# Side-chain changes in a minibinder against a CD3324 family protein

How does a small binder grip a helix whose exposed hydrocarbon lies among lysines and glutamates? This site on the CD3324 family protein from Terrisporobacter glycolicus posed that problem: covering nonpolar surface is favorable, but stripping water from neighboring charges is costly.

Target sequence: MEGGYIYIPKKNKKSWGENTNTKNELKKRNEEILIKYSGGISVKDLANEYYLTQSSIRRIIRSLKK

Starting 86-residue minibinder: SPLFMYIFRVDYPPEAHGDVMRALRAIFPADRSRIVPIKNGTIVGLLEAREREFRIYRRRLERELARLARKYGGSISLSVTVVNSQ

In silico complex, binder last:
């Protein structure tokens, strides 16, 4: 591929989890996910962005009351 | 009384963006809210507040959004969700 093909693999989940393991950092991450989801960003795109499974994204979203 | 997290979404005609942002910033306290434009014509906000405080902010916002809907001749909608902490 010409023109700067860049493959950026997803991080290993264990490594990512350690980087976001503080209580405050997890709260901020989950708030960002909820905001983006509420604005119409898909579960699939959120899972890719945050290096989480779609199941994990859905679990975070379940914290919203209807 | 307990603190809750409120997520609110406003959808509006794109030409109203500046007025909607000004209304949100005027009503919600900056130190307890985040107001984020997501896409053209959509804003999502997060507010930490007690229920009585939120009812006051919501009433003010609804009145202003109704005024803006008349000004721009279009629909402006507000939806609100409470974060369910287990």
């Amino acid at each position: 591929m010409e023109g700067g093909y860049i493959y950026i693999p997803k991080k290993n989940k264990k490594s990512w989890g350690e980087n976001t393991n503080t209580k405050n950092e997890l709260k901020k991450r989950n708030e960002e996910i909820l905001i983006k989801y509420s604005g119409g960003i898909s579960v699939k795109d959120l899972a890719n962005e945050y290096y989480l499974t779609q199941s994990s994204i859905r679990r975070i979203i379940r914290s919203l009351k209807k | 009384s307990p603190l809750f997290m409120y997520i609110f979404r406003v959808d509006y005609p794109p030409e109203a963006h500046g007025d909607v942002m000004r209304a949100l910033r005027a009503i919600f306290p900056a130190d307890r809210s985040r107001i984020v434009p997501i896409k053209n014509g959509t804003i999502v906000g997060l507010l930490e507040a007690r229920e009585r405080e939120f009812r006051i902010y919501r009433r003010r916002l609804e009145r202003e959004l109704a005024r803006l809907a008349r000004k721009y001749g279009g629909s402006i909608s507000l939806s609100v969700t409470v974060v369910n902490s287990q």

All structures and outcomes here were computed, and none was measured.

The binder initially laid its β-strands across target Glu31, Leu34, Ile35, Ser38 and Gly39, while its tail made backbone hydrogen bonds with target Ser63 and Lys65. Each round changed binder residues and was compared with the parent, meaning the best design up to that point.

## Round 1: Ile7 to Phe, Ile38 to Ala, Asn84 to Leu

Predicted affinity fell sharply, and the parent stayed. Binder Ile7 had covered target Leu34 and Leu64, binder Ile38 had met target Ile35 and Gly39, and binder Asn84 had bonded backbone to backbone with target Ser63. The variant had no reliable placement, so crowding from phenylalanine or a gap left by alanine remained guesses.

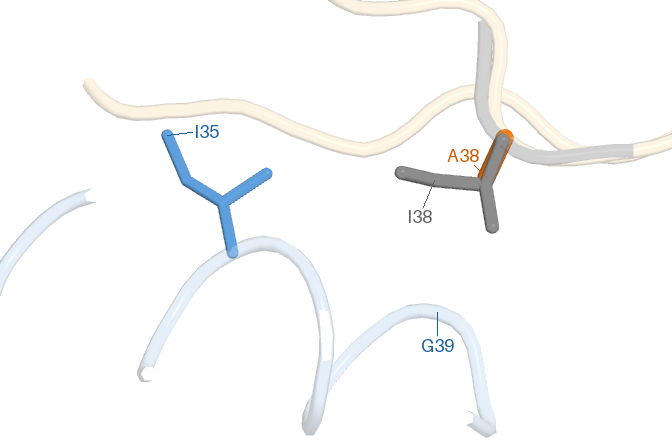
Binder Ile38 to Ala, laid onto the parent's pose near target Ile35 and Gly39, with the old side chain gray, the new one orange and target residues blue. Only one of the repeated predictions is pictured each time, with dashes for its possible hydrogen bonds; some don't hold up in repeat predictions, and the text doesn't count them.

## Round 2: Ile38 to Val

The modelled interaction got stronger, and this design became the parent. On strand 2, isoleucine had contacted target Ile35 and Gly39, whereas valine met Lys36, Gly39 and Ile41. Binder Arg34 also gained a hydrogen bond to the target Lys28 backbone, and binder Thr42 reached target Gly39. Removing one carbon may have let the sheet settle more closely.

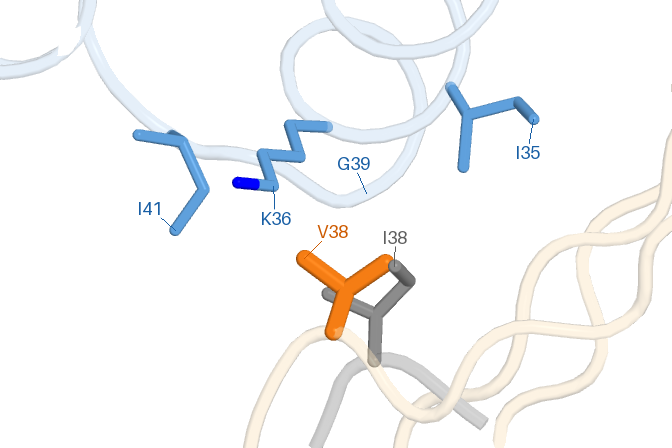
Binder Ile38 to Val beside target Ile35, Lys36, Gly39 and Ile41.

## Round 3: Lys39 to Gln, Val44 to Lys

This pair was predicted to be severely damaging and was discarded. Binder Lys39 had only grazed the target, but Val44 on strand 3 had rested against target Ile35 and Ser38. No dependable complex emerged. Burying a lysine charge there was a plausible cause, though neither change was tested alone.

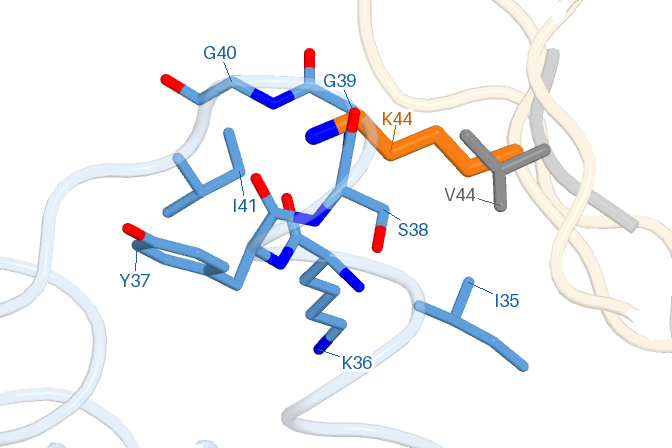
Binder Val44 to Lys, overlaid on the parent's pose near target Ile35, Ser38 and Gly39.

## Round 4: Ser85 to Trp

Predicted affinity decreased, so serine stayed. This tail residue had brushed target Lys66, while tryptophan lay against target Asn30, Glu31 and Leu34. Binder Asn84 gained a backbone hydrogen bond with target Ser63, but binder Arg9, Arg34 and Val38 lost contacts with target Gly39, Lys28 and Lys36, respectively. Accommodating the ring apparently cost the sheet some grip.

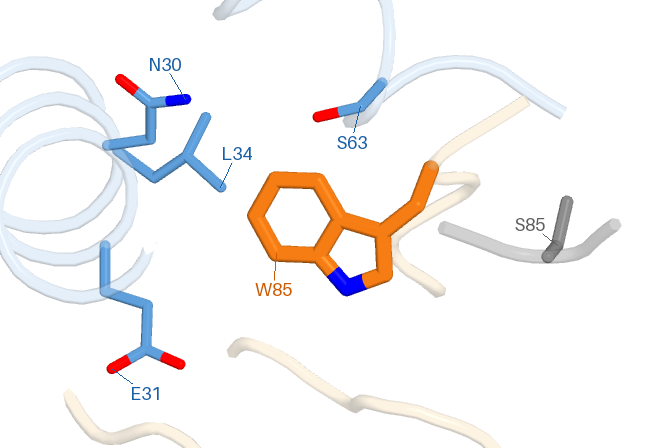
Binder Ser85 to Trp near target Asn30, Glu31, Leu34 and Ser63, with the old binder laid onto the new pose.

## Round 5: Arg9 to Ser, Gln86 to Glu

By the model, this variant was far less likely to bind, and it was dropped. Binder Arg9 on strand 1 had hydrogen-bonded to the target Ser38 backbone and leaned on Gly39, while binder Gln86 had no lasting partner. Serine was probably too short to replace arginine, although the variant's position was unresolved.

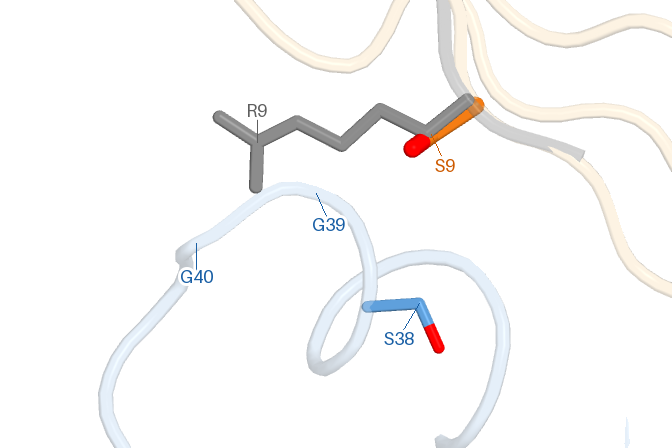
Binder Arg9 to Ser near target Ser38, Gly39 and Gly40.

## Round 6: Arg9 to Asn, Leu46 to Lys, Gln86 to Val

The modelled interaction became much weaker, leaving the parent in place. Besides shortening binder Arg9, this set replaced Leu46 on strand 3, which had covered target Glu31 and Ile35. Lysine could in principle pair with the glutamate, but its charge might suit the isoleucine poorly. No clear binding arrangement emerged.

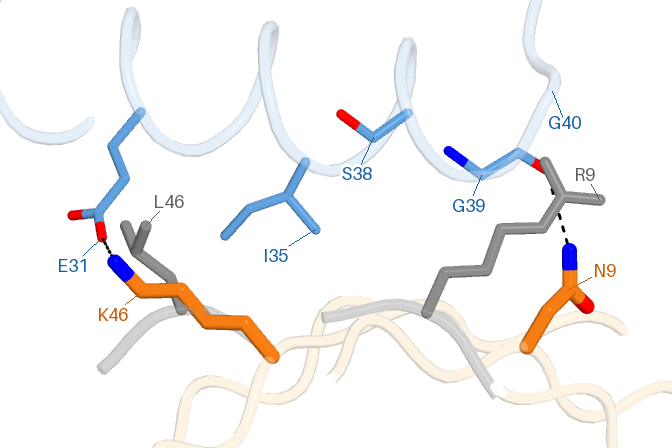
Binder Leu46 to Lys and Arg9 to Asn near target Glu31, Ile35, Ser38 and Gly39.

## Round 7: Val38 to Ile, Gln86 to Asn

Predicted affinity dropped steeply, and neither change was kept. Binder Val38 had fitted against target Lys36, Gly39 and Ile41, and the variant could not be placed reliably. This agreed with the preference for valine in round 2, though the terminal change may have contributed.

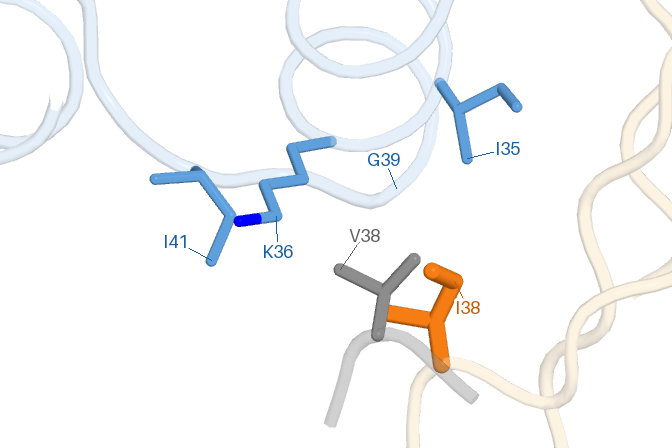
Binder Val38 to Ile beside target Ile35, Lys36, Gly39 and Ile41.

## Round 8: Val44 to Ala, Val83 to Leu

Together these were predicted to be advantageous, and both were carried forward. Binder Val44 had pressed on target Ile35 and Ser38, whereas alanine only skimmed Ile35 and Gly39. On strand 4, binder position 83 exchanged target Leu34 for Lys65, and binder Asn84 lost a backbone hydrogen bond with target Leu64. Leucine may have suited the lysine's hydrocarbon stem, or alanine may have eased crowding.

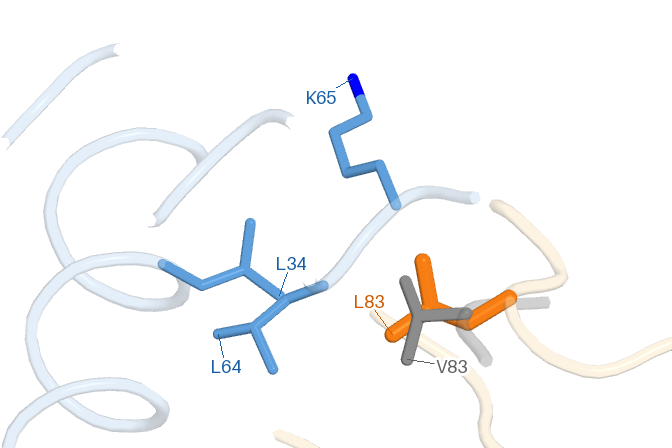
Binder Val83 to Leu near target Leu34, Leu64 and Lys65.

## Round 9: Val38 to Leu, Lys39 to His

A large decrease in predicted affinity followed, and the parent stood. Binder Leu38 kept target Lys36 and Gly39 but lost Ile41. Its neighbor at 39 remained marginal, brushing target Gly39 and Ile41 instead of Gly39 and Gly40. Leucine's shape may have fitted poorly, but these modest shifts did not explain so large a loss.

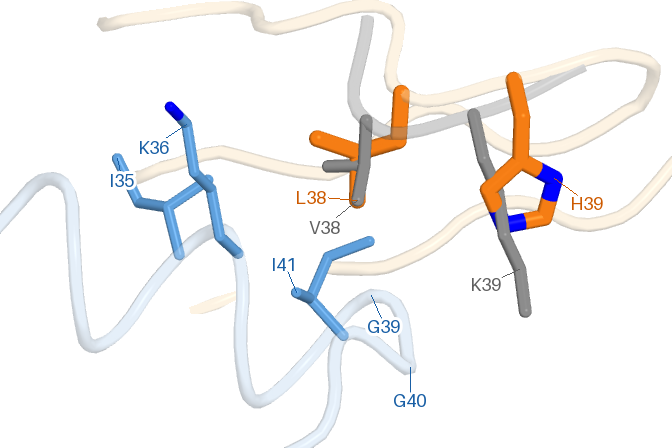
Binder Val38 to Leu and Lys39 to His near target Lys36, Gly39, Gly40 and Ile41.

## Round 10: Gly18 to Asp, Val36 to Ile, Thr42 to Val

Predicted affinity rose, and all three entered the parent. On strand 2, binder Ile36 kept valine's contact with target Ile35 and added Glu32. On strand 3, binder Val42 covered target Gly39 as threonine had, with a methyl replacing the hydroxyl. Position 18 in the binder's first helix had no steady target contact before or after. Better nonpolar coverage was plausible, but no single change could be credited.

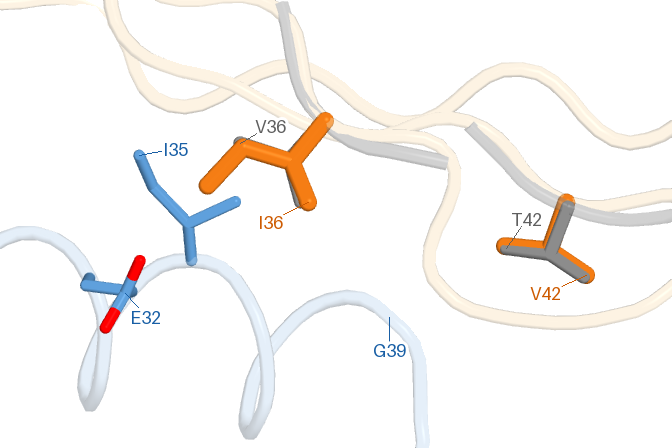
Binder Val36 to Ile and Thr42 to Val against target Glu32, Ile35 and Gly39.

## Round 11: Ile36 to Arg, Val42 to Tyr

The model judged this design much less likely to bind, and it was set aside. Compact binder side chains had covered target Glu32, Ile35 and Gly39, and their replacements gave no convincing complex. Any attraction between arginine and the glutamate may have been outweighed by bulk at either position.

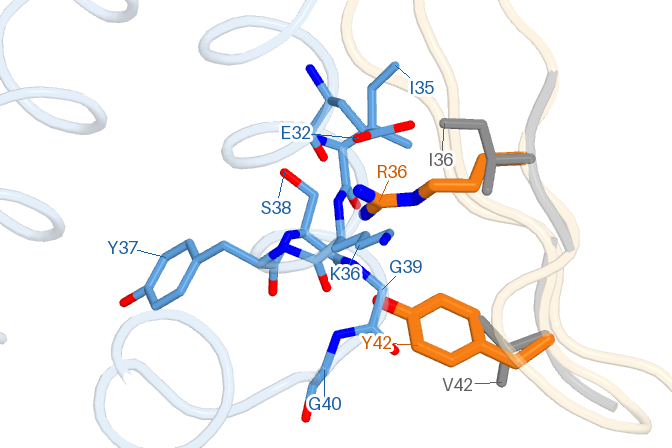
Binder Ile36 to Arg and Val42 to Tyr, overlaid on the parent's pose near target Glu32, Ile35 and Gly39.

## Round 12: Ile36 to Phe, Leu46 to Glu

The modelled interaction weakened greatly, so the parent remained. Both original residues had contacted target Ile35, and the variant found no settled orientation. Phenylalanine may have been too large, while glutamate would have brought a like charge toward target Glu31.

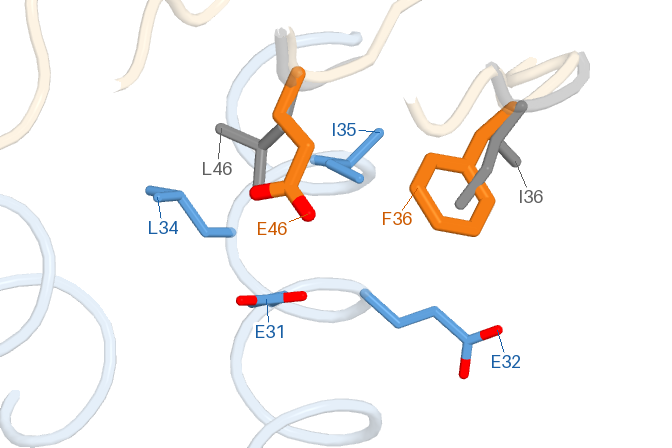
Binder Ile36 to Phe and Leu46 to Glu, overlaid on the parent's pose near target Glu31, Glu32, Leu34 and Ile35.

## Round 13: Gly45 to Lys, Ser85 to Asp

These changes were predicted to be highly damaging and were not retained. Binder Gly45 on strand 3 had lightly touched target Ile35, and binder Ser85 had no stable contact. Those contacts explained little, and the variant's placement was uncertain. A lysine replacing glycine might have disturbed the binder's own fold.

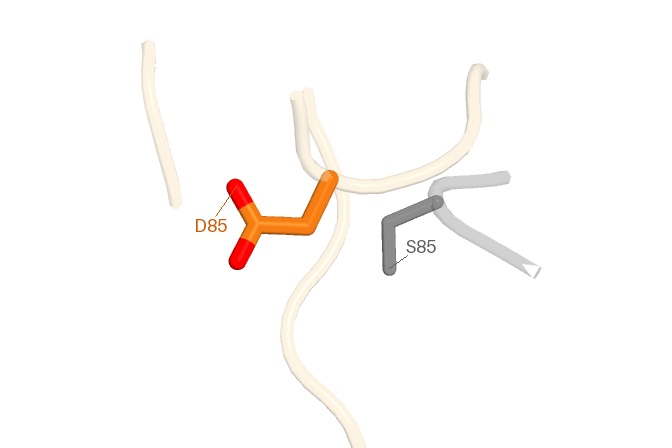
Binder Ser85 to Asp, overlaid on the parent's pose, with no target residue close enough to draw.

## Round 14: Arg34 to Glu, Val38 to Ile, Leu83 to Asn

Predicted affinity fell far below that of the parent, which was kept. Binder Arg34 on strand 2 had bonded to the target Lys28 backbone and formed a salt bridge with Glu31. Glutamate could supply neither interaction. However, the other changes also altered residues that met target Ile41 and Lys65, and no trustworthy complex was available to separate their effects.

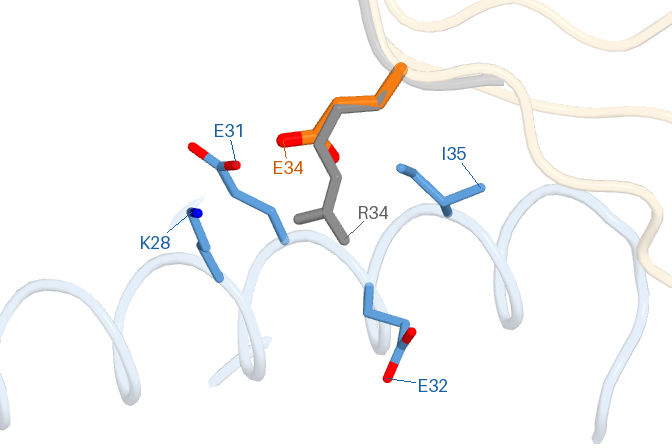
Binder Arg34 to Glu, overlaid on the parent's pose near target Lys28, Glu31, Glu32 and Ile35.

## Round 15: Leu83 to Arg

The modelled interaction got weaker, and leucine stayed. It had rested on target Lys65. Arginine kept that contact, added target Leu64 and hydrogen-bonded to its backbone. The extra contacts may not have repaid the cost of holding a flexible, positive side chain near target Lys65 and Lys66.

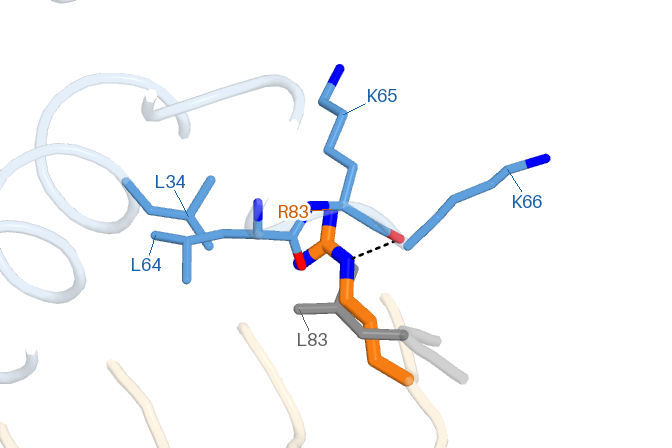
Binder Leu83 to Arg near target Leu34, Leu64, Lys65 and Lys66.

## Round 16: Ile7 to His, Arg9 to Tyr, Arg34 to Asn

Binding became far less likely by the model, and the set was dropped. Binder Ile7 had covered target Leu34, and the arginines had reached the backbone at target Ser38 and Lys28. The variant lacked a well-defined position, perhaps because it gave up polar anchors at both ends of the patch along with a nonpolar contact.

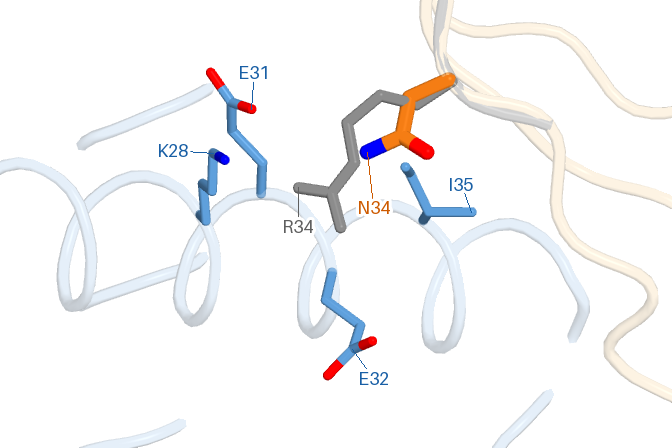
Binder Arg34 to Asn, overlaid on the parent's pose near target Lys28, Glu31, Glu32 and Ile35.

## Round 17: Leu46 to Asn

This change alone sharply decreased predicted affinity, so leucine was retained. It had lain against target Glu31 and Ile35, and asparagine yielded no credible docking. Asparagine branches like leucine but ends in a polar amide, which suggested that this position depended on nonpolar surface.

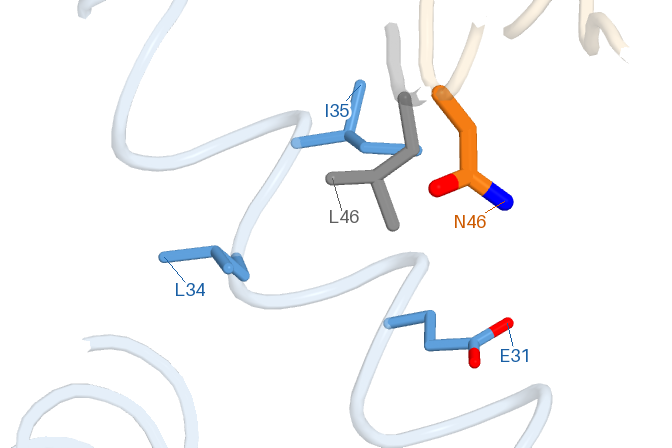
Binder Leu46 to Asn beside target Glu31, Leu34 and Ile35.

## Round 18: Ile7 to Val, Ser85 to Asp, Gln86 to Val

The combination was predicted to be damaging and was not adopted. On strand 1, binder Val7 still met target Leu34, and neither tail position held a steady contact before or after. Valine may have covered less surface, but the contacts did not explain the decline.

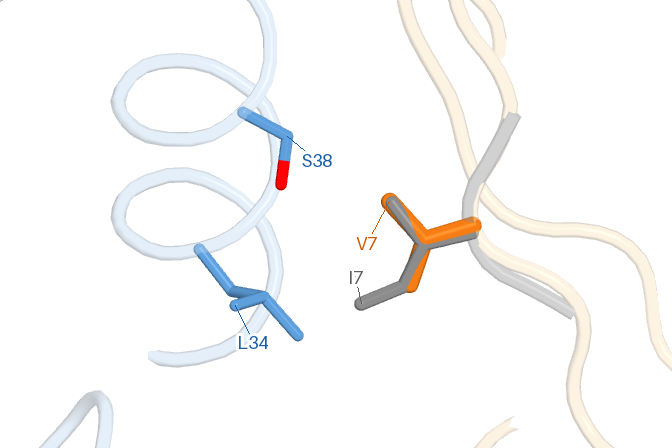
Binder Ile7 to Val near target Leu34 and Ser38.

## Round 19: Arg9 to Glu, Leu46 to Lys, Asn84 to Tyr

Predicted affinity fell heavily, and the parent was unchanged. Binder Asn84 had only grazed target Lys66, so the likelier causes were losing arginine's bond to target Ser38 and putting a charge against target Ile35. With no reliable placement for the variant, both remained inferences.

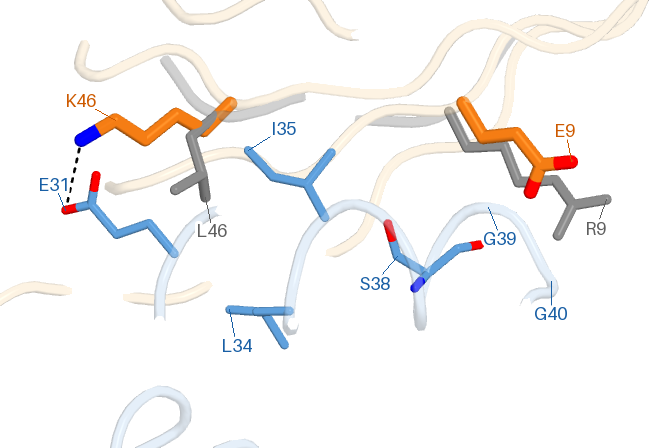
Binder Leu46 to Lys and Arg9 to Glu near target Glu31, Ile35, Ser38 and Gly39.

## The resulting design

The best design came from round 10 and carried Gly18 to Asp, Val36 to Ile, Ile38 to Val, Thr42 to Val, Val44 to Ala and Val83 to Leu. By the model, it had a well-defined interface and was far more likely to bind than the starting design.

Final sequence: SPLFMYIFRVDYPPEAHDDVMRALRAIFPADRSRIIPVKNGVIAGLLEAREREFRIYRRRLERELARLARKYGGSISLSVTVLNSQ

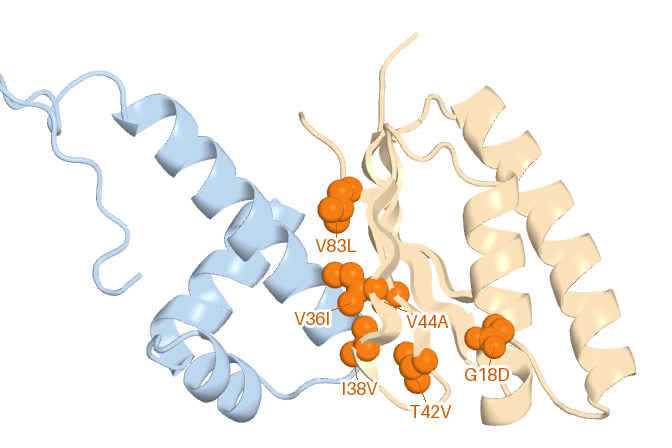
The whole final complex, with the target pale blue, the binder pale orange and side chains that differ from the start as orange spheres.

## What this target wants from a binder

The predictions favored a compact, aliphatic sheet face. Binder Ile36, Ala44 and Leu46 surrounded target Ile35, binder Val38 and Val42 covered target Gly39, and binder Ile7 met target Leu34. Single changes gave the clearest preferences: valine over isoleucine at binder position 38, leucine over asparagine at 46, and leucine over arginine at 83, beside target Lys65.

At the edges, the favored design used long hydrogen-bond donors. Binder Arg9 reached the target Ser38 backbone, while binder Arg34 engaged the target Lys28 backbone and the Glu31 charge. Every variant lacking either arginine fared far worse in the predictions, though always with other changes present.

The predictions argued against polar or charged residues at binder position 46 and tryptophan at 85. With less certainty, because the changes came in groups, they also disfavored bulky or charged residues at 36, 42, 44 and 45. Added contacts did not by themselves raise predicted affinity, and the modelled site favored modest nonpolar side chains in the center with charge kept at the rim.